The target is the 3'-5' exonuclease of Escherichia coli.

Target sequence: MNHLMIDTETLGTGPDAAIFAIGAVFFDPFTGKLGKQFEKLIDPEDSERNGGTVNAATAIWWAGQSVEARACLRNAEGTELAAVTEFLAFISRNMHDESPGKALTVWCKGASFDFPILKSAITRTVGEKSIPWCYWDERCARPLIDMA

Starting minibinder sequence: MSEKEQAVEDLKEIVELIKESKADGFADKDQFRLLLMVALQIVAEEPEASGELDEISDLLADSDDPEIKEGKRKVDEVIERR

The two are predicted to dock like this:
Amino acid sequence: MNHLMIDTETLGTGPDAAIFAIGAVFFDPFTGKLGKQFEKLIDPEDSERNGGTVNAATAIWWAGQSVEARACLRNAEGTELAAVTEFLAFISRNMHDESPGKALTVWCKGASFDFPILKSAITRTVGEKSIPWCYWDERCARPLIDMA
Amino acid sequence: MSEKEQAVEDLKEIVELIKESKADGFADKDQFRLLLMVALQIVAEEPEASGELDEISDLLADSDDPEIKEGKRKVDEVIERR
Repeated sequence: MNHLMIDTETLGTGPDAAIFAIGAVFFDPFTGKLGKQFEKLIDPEDSERNGGTVNAATAIWWAGQSVEARACLRNAEGTELAAVTEFLAFISRNMHDESPGKALTVWCKGASFDFPILKSAITRTVGEKSIPWCYWDERCARPLIDMA
Repeated sequence: MSEKEQAVEDLKEIVELIKESKADGFADKDQFRLLLMVALQIVAEEPEASGELDEISDLLADSDDPEIKEGKRKVDEVIERR
């Protein structure tokens, strides 16, 4: 599989927002079959130290939610660098093992928010050259969801 | 509303959430860390709103929990730099 659905959990909507989770799943866009999954929690304080920004209203909203609704924040102790490194390794291993010679296509529901935020996190940790896709490989899932 | 006035209102909401957390024995450490981080970020952006940190420092004063004590240390460091 060479199609990857990505989402992030963030403390804001700006393009450099602090993140506290990266989730991803490989899938077949024609069959809907799911492949390998990735999930890593990130200490949002570490993301902020790397230059991620915190929106006060967003953070207060999260702090006001129930323990169950904040489940992804629970035990979010890892560094942003480690999570980004593991995420990129997850992509590289899957592409090598299951889609050799194919291009990666990436998807998210909020492409105007999620891709800039994720690319900012990669850039401020491991560097922009480590992003394993180009802007033309980016897809937004929202138009397809709305047409269904 | 001005940026300072919004910062003070946000910090007062954070104070109320910290009071609730304290009444629950600071059982939700993830909530505490988030509240503290956003309080410190607000003051970094609007230093004139830092007066609310004094109340936060007082709320954290009596805890033996290392994480709450570290949080108090961070708040007190900002207060000292005013």

All structures and binding effects described here are computed rather than measured, and they may be mistaken.

Round 1 makes the binder substitutions D30H and Q31L in helix 2 and K74H in helix 4, and predicted binding is weaker. Leu31 cannot form the glutamine's hydrogen bond to the backbone of target Ala63, and His74 loses the salt bridge to target Glu45. Binder Leu34 and Leu35 also lose packing. A new hydrogen bond from His30 to the backbone of target Ala76 apparently does not compensate, and the starting design remains the running best.

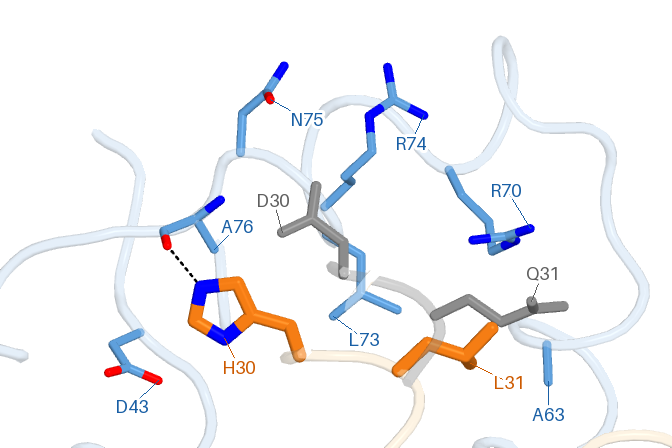
D30H and Q31L, with old side chains in gray and new ones in orange, near target Ala63, Arg70, Arg74 and Ala76 in blue. Throughout, dashed lines are the polar contacts of just the one model drawn; some don't hold up in repeat predictions, and the text doesn't count them.

Round 2 combines D30Y, L34Y and L35M in helix 2, with a strongly negative predicted effect. The variant cannot be placed reliably on the target. Leu34 originally rests against target Leu11, Ala59, Trp62 and Ala63, a nonpolar patch that may not accommodate a larger ring bearing a hydroxyl.

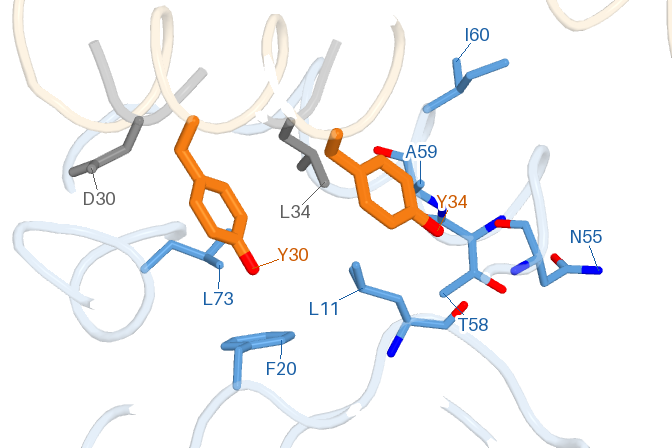
L34Y and D30Y overlaid on the earlier design's pose, near target Leu11, Ala59 and Leu73.

In round 3, D10S in helix 1 and K74N are predicted to destabilize the complex. The small Ser10 only grazes target Ile60, and neutral Asn74 gives up the salt bridge to target Glu45. Either loss could account for the result.

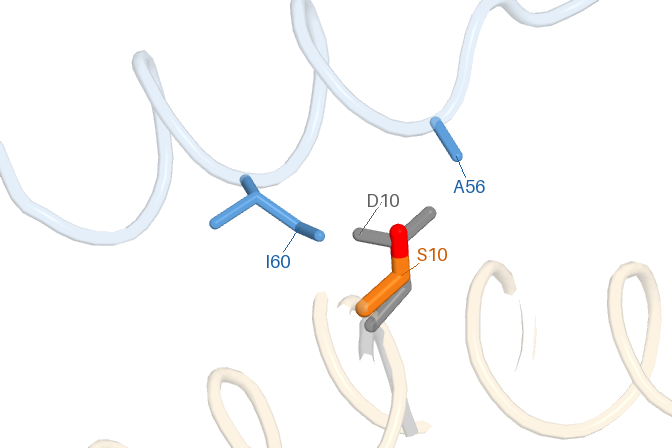
D10S beside target Ala56 and Ile60.

Round 4 pairs D28W, in the loop before helix 2, with D30L, and predicted binding is much weaker. No dependable binding mode emerges. Asp28 had formed a salt bridge with target Arg70 and Asp30 had lain against target Arg74, so hydrophobic replacements probably suit this basic region poorly.

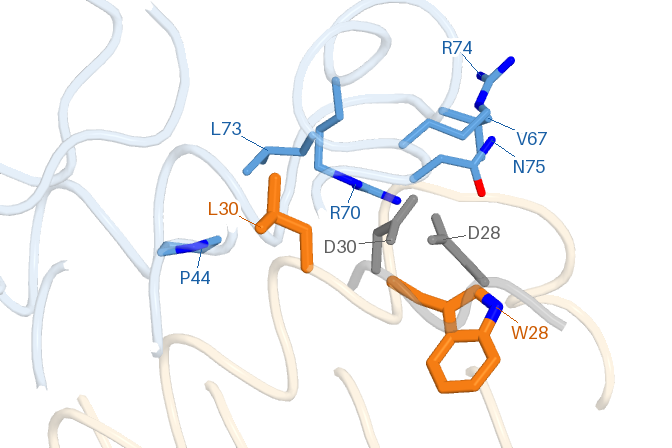
D30L and D28W overlaid on the earlier design's pose, near target Val67, Arg70 and Arg74.

The round 5 variant, with D10Y and the helix 2 substitution M37V, is expected to be a weaker binder. Tyr10 adds target Ala56 and Ala57 to the Ile60 contact, but the short Val37 loses target Pro44 and Val54, retaining only Glu45. The lost reach may outweigh the added packing.

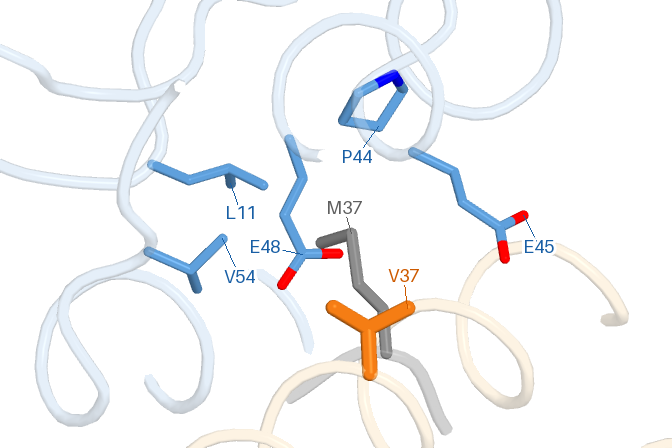
M37V beside target Pro44, Glu45 and Val54.

Round 6 makes M37F alone, and predicted binding is stronger. Phe37 keeps target Glu45 and Val54 and exchanges Pro44 for Glu48. Binder Gln41 also gains target Glu48, although binder Gln31 and Leu34 shed some packing. The rigid ring plausibly covers the valine and the nonpolar stems of the glutamates better than flexible methionine does. This variant becomes the running best.

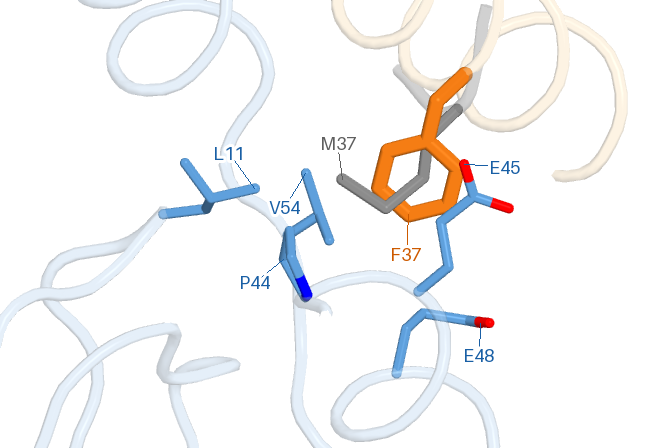
M37F beside target Pro44, Glu45, Glu48 and Val54.

Round 7 introduces L17R in helix 1 with D30E and F37E, a set predicted to destabilize the complex greatly. The binder's position becomes uncertain. One likely cause is that Glu37 removes the ring and brings a negative charge toward target Glu45 and Glu48, though the other substitutions may contribute.

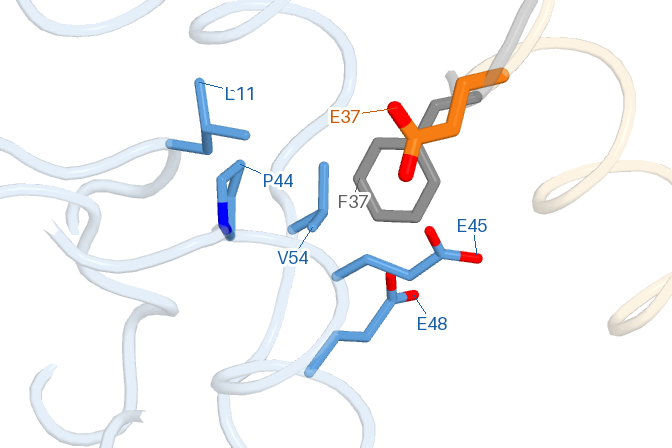
F37E beside target Glu45, Glu48 and Val54.

For L34K and F37V in round 8, the predicted effect is strongly negative. Without a reliable arrangement of the chains, only the old contacts offer clues. Lys34 would put a charge where leucine met target Leu11, Trp62 and Ala63, while Val37 would cover less surface than the ring.

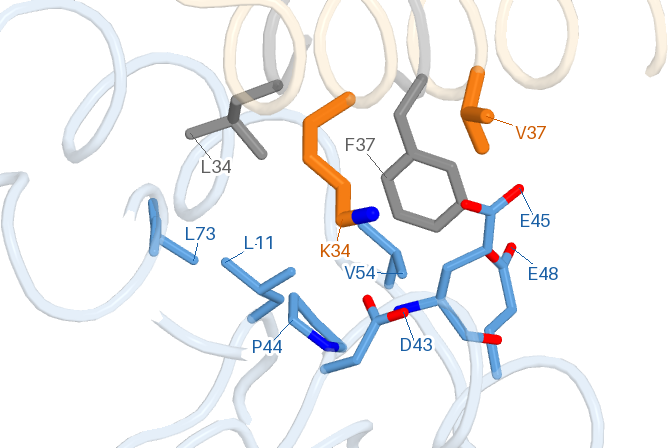
L34K and F37V near target Leu11, Glu45, Val54 and Leu73.

Round 9 makes E13Q in helix 1, and predicted binding is essentially unchanged. Glutamate and glutamine are similar in shape and both lie against target Ile60, suggesting that charge matters little here. The running best keeps Glu13.

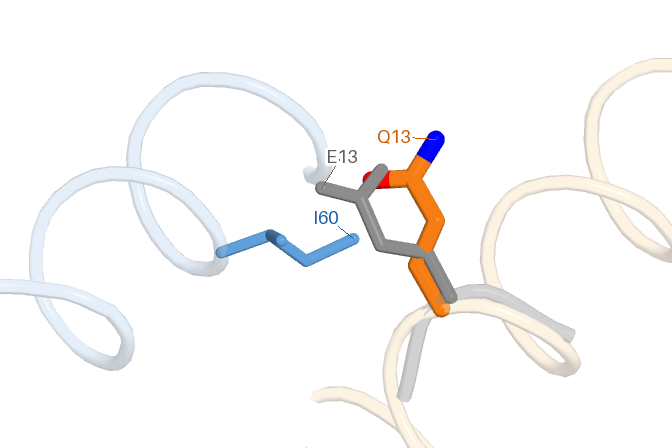
E13Q beside target Ile60.

In round 10, D10H and I14V in helix 1 and L36I in helix 2 are together predicted to stabilize the complex. His10 reaches target Ala56 as well as Ile60, Val14 retains target Ile60, and binder position 36 makes no lasting contact before or after. Broader packing by the histidine ring is a plausible cause, but it is not tested alone. All three substitutions are carried forward.

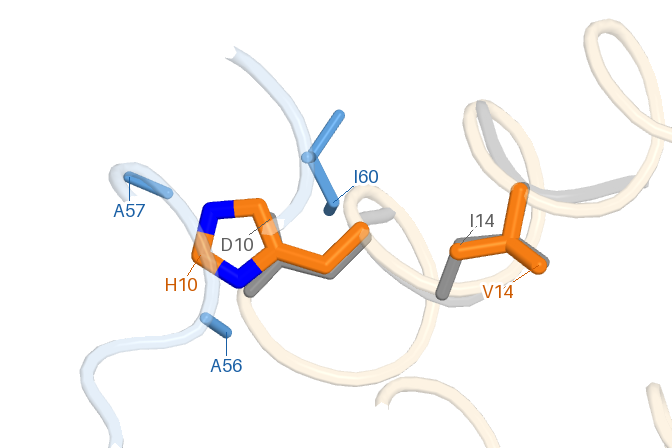
D10H and I14V beside target Ala56, Ala57 and Ile60.

Round 11 applies F37I and E45D to binder helix 2, and predicted binding is weaker. Phe37 had spanned target Leu11, Glu45, Glu48 and Val54, of which Ile37 keeps only Glu45. Binder Asp45 loses a marginal contact with target Val54. Salt bridges appear from binder Arg33 and Lys74 to target Asp43 and Glu45, respectively, but seem not to replace the ring's packing.

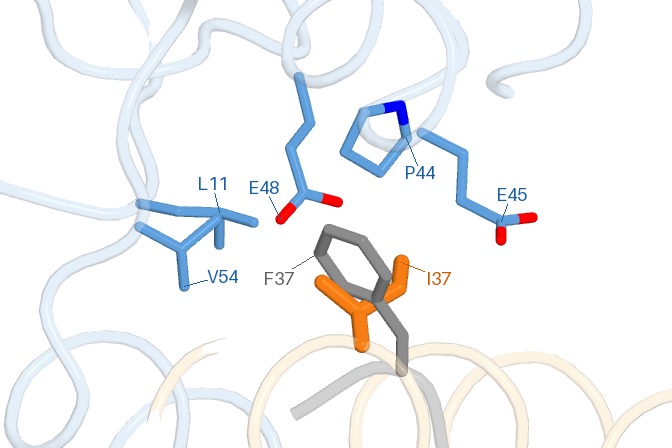
F37I beside target Leu11, Glu45, Glu48 and Val54.

With H10F, Q31T and R33Y, the round 12 design is expected to be a much weaker binder. Its placement is unresolved, so the cause is uncertain. Thr31 may be too short to hydrogen bond with the backbone of target Ala63, and Tyr33 removes a positive charge from helix 2 near target Glu45. Phe10 keeps a ring at that position but lacks histidine's polarity.

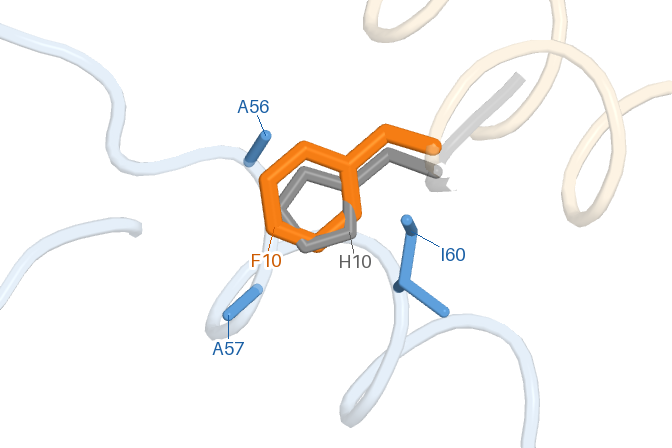
H10F beside target Ala56, Ala57 and Ile60.

Round 13 combines L17Y in helix 1 with V38T in helix 2, and the predicted effect is positive. Leu17 had touched target Ala63 and Gly64, whereas Tyr17 lies over Ile60 and Gly64, where glycine's lack of a side chain may leave room for a flat ring. Thr38 keeps target Ala59 but releases Ile60, and binder Gln41 gains target Val54. The two contributions cannot be separated, and both substitutions join the running best.

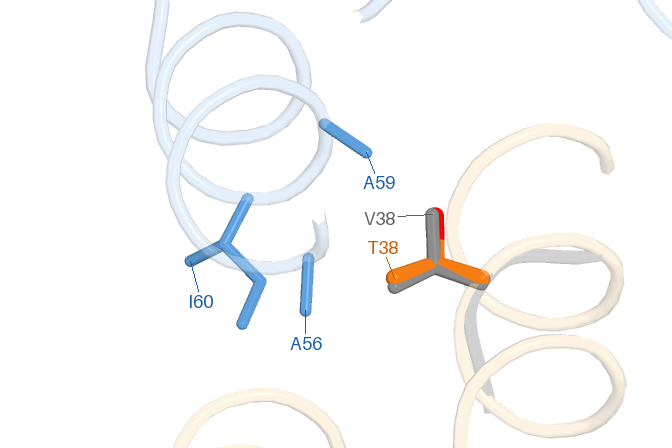
V38T beside target Ala56, Ala59 and Ile60.

After F37N and T38F in round 14, predicted binding is far weaker. The modelling yields no trustworthy complex. Small, polar Asn37 probably forfeits the ring's broad packing, while Phe38 may be too bulky for the space against target Ala59 that valine and threonine both fit.

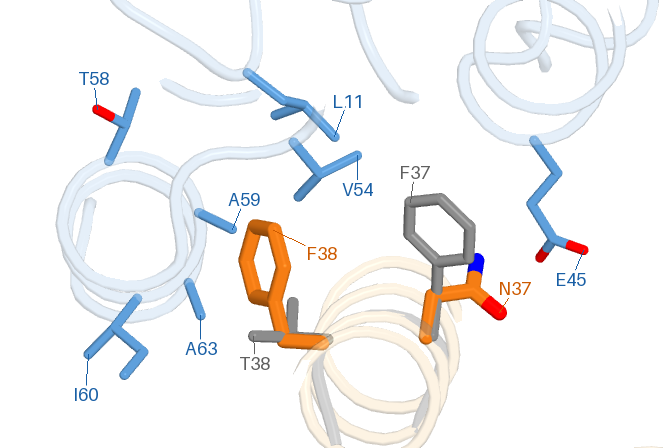
T38F and F37N overlaid on the earlier design's pose, near target Val54, Ala59 and Ile60.

Round 15 brings L35F and Q41N into helix 2 and is predicted to destabilize the complex substantially. Phe35 still meets target Ala63, but the shorter Asn41 keeps target Val54 without Glu48, and binder Leu34 parts from target Leu11. Extra bulk at position 35 might displace the helix, although these modest contact changes do not fully explain so large an effect.

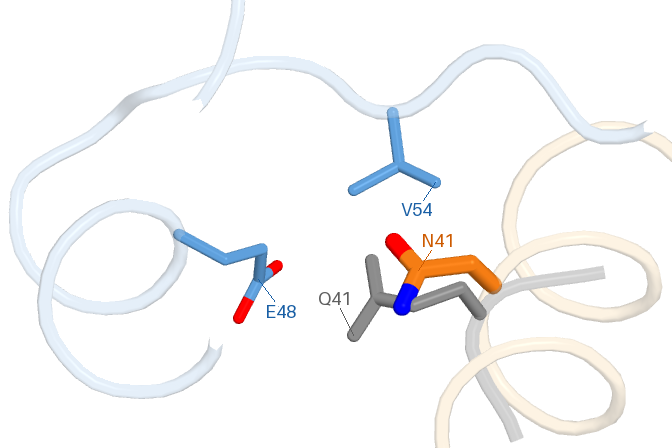
Q41N beside target Glu48 and Val54.

For Q6E, E13Q and Q41L in round 16, the predicted effect is about neutral. Position 6 in binder helix 1 has no persistent target contact, Gln13 stays on target Ile60, and Leu41 preserves packing with target Glu48 and Val54. This suggests that position 41 does not need an amide. None of these substitutions is retained.

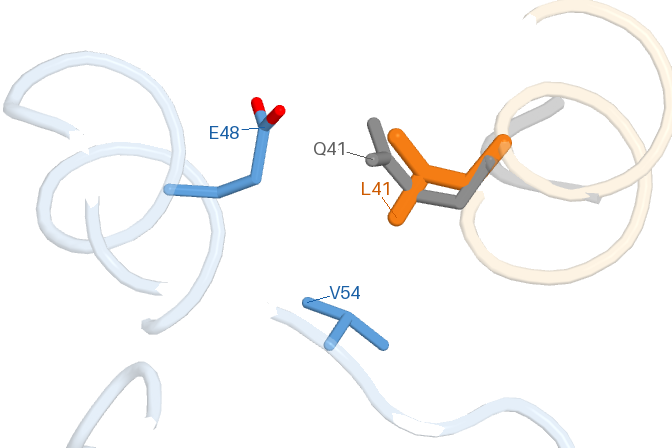
Q41L beside target Glu48 and Val54.

Round 17 makes Q31K and F37W, giving what is expected to be a far weaker binder. Lys31 loses the hydrogen bond to the backbone of target Ala63 and remains against target Arg70, which carries the same charge. Trp37 exchanges target Glu48 for Pro44. Binder Leu34 trades target Leu11 for Leu73, and binder Gln41 loses target Val54, so the larger ring may also disturb its neighbours.

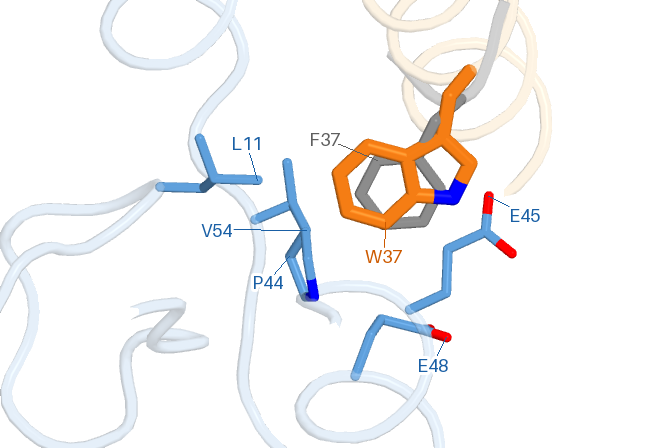
F37W beside target Leu11, Pro44, Glu45, Glu48 and Val54.

In round 18, A44K in helix 2 and K74R in helix 4 make predicted binding stronger. Ala44 had no lasting contact, whereas the long, positive Lys44 forms a salt bridge with target Glu48. Arg74 maintains the bridge to target Glu45. The added charge pair is a reasonable explanation, though the arginine may also contribute. The running best takes both.

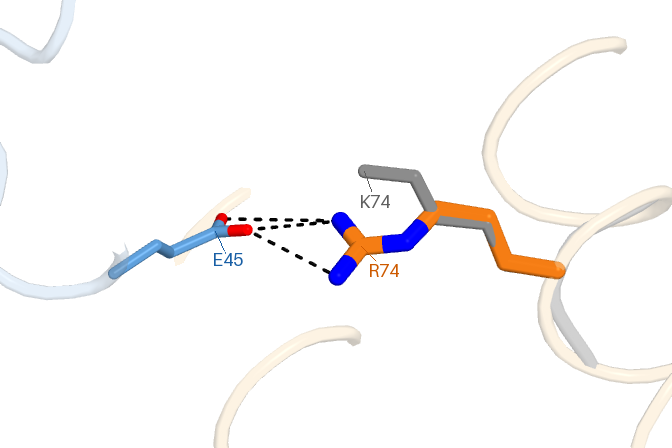
K74R beside target Glu45.

Round 19 combines R33E, F37I and E45D in binder helix 2, with a negative predicted effect. Glu33 sits close to target Asp43 and Glu45, where repulsion is likely. Ile37 loses target Leu11 but keeps the ring's other partners, and binder Asp45 no longer brushes target Val54. Binder Lys44 loses its salt bridge and binder Tyr17 leaves target Ile60. Gains elsewhere, including a hydrogen bond from binder Gln41 to the backbone of target Val54, appear insufficient.

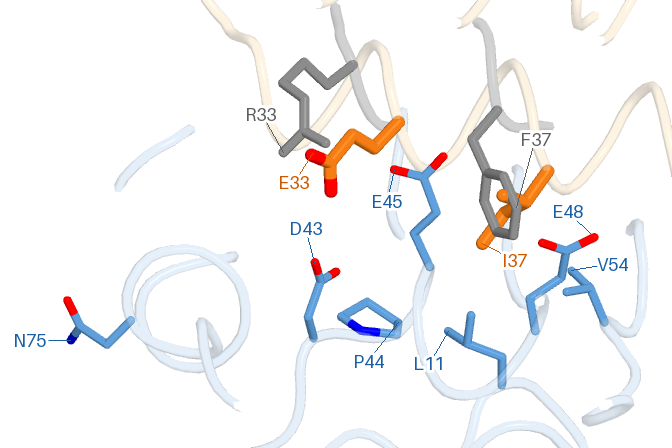
F37I and R33E near target Leu11, Asp43, Glu45 and Glu48.

The best design overall is that of round 18, carrying D10H, I14V, L17Y, L36I, M37F, V38T, A44K and K74R. It is expected to be a much stronger binder than the starting design, and its interface is modelled with confidence.

Final sequence: MSEKEQAVEHLKEVVEYIKESKADGFADKDQFRLLIFTALQIVKEEPEASGELDEISDLLADSDDPEIKEGKRRVDEVIERR

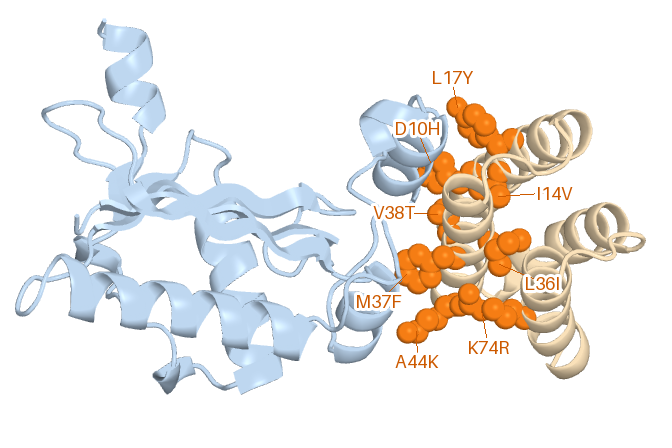
The final complex, with the target in pale blue, the binder in pale orange and side chains that differ from the start as orange spheres.

Against this target, the predictions favor a closely fitted, largely nonpolar face on binder helix 2. Leu34 meets target Leu11, Trp62 and Ala63, while Phe37 spans target Leu11, Pro44, Glu45, Glu48 and Val54. Phenylalanine at 37 is the only improvement established by a single substitution. Binder Leu35, Thr38 and Ile42 cover target Ala63, Ala59 and Ala56, respectively, and glutamine or leucine at 41 reaches target Glu48 and Val54. On helix 1, binder positions 10, 13, 14 and 17 surround target Ile60, with histidine at 10 and tyrosine at 17 in the favored combinations and charge apparently optional at 13.

Around this core, the predictions favor binder Gln31 for its hydrogen bond to the backbone of target Ala63, along with complementary charges: Asp28 opposite target Arg70, Lys44 opposite target Glu48 and Arg74 opposite target Glu45. They disfavor designs that replace binder Gln31 or Phe37, put lysine or tyrosine at 34, add aromatic bulk at 35 or 38, remove the charge at 28 or 74, or direct acidic residues toward target Asp43, Glu45 and Glu48. These cautions come from combined substitutions, so each individual penalty remains an inference.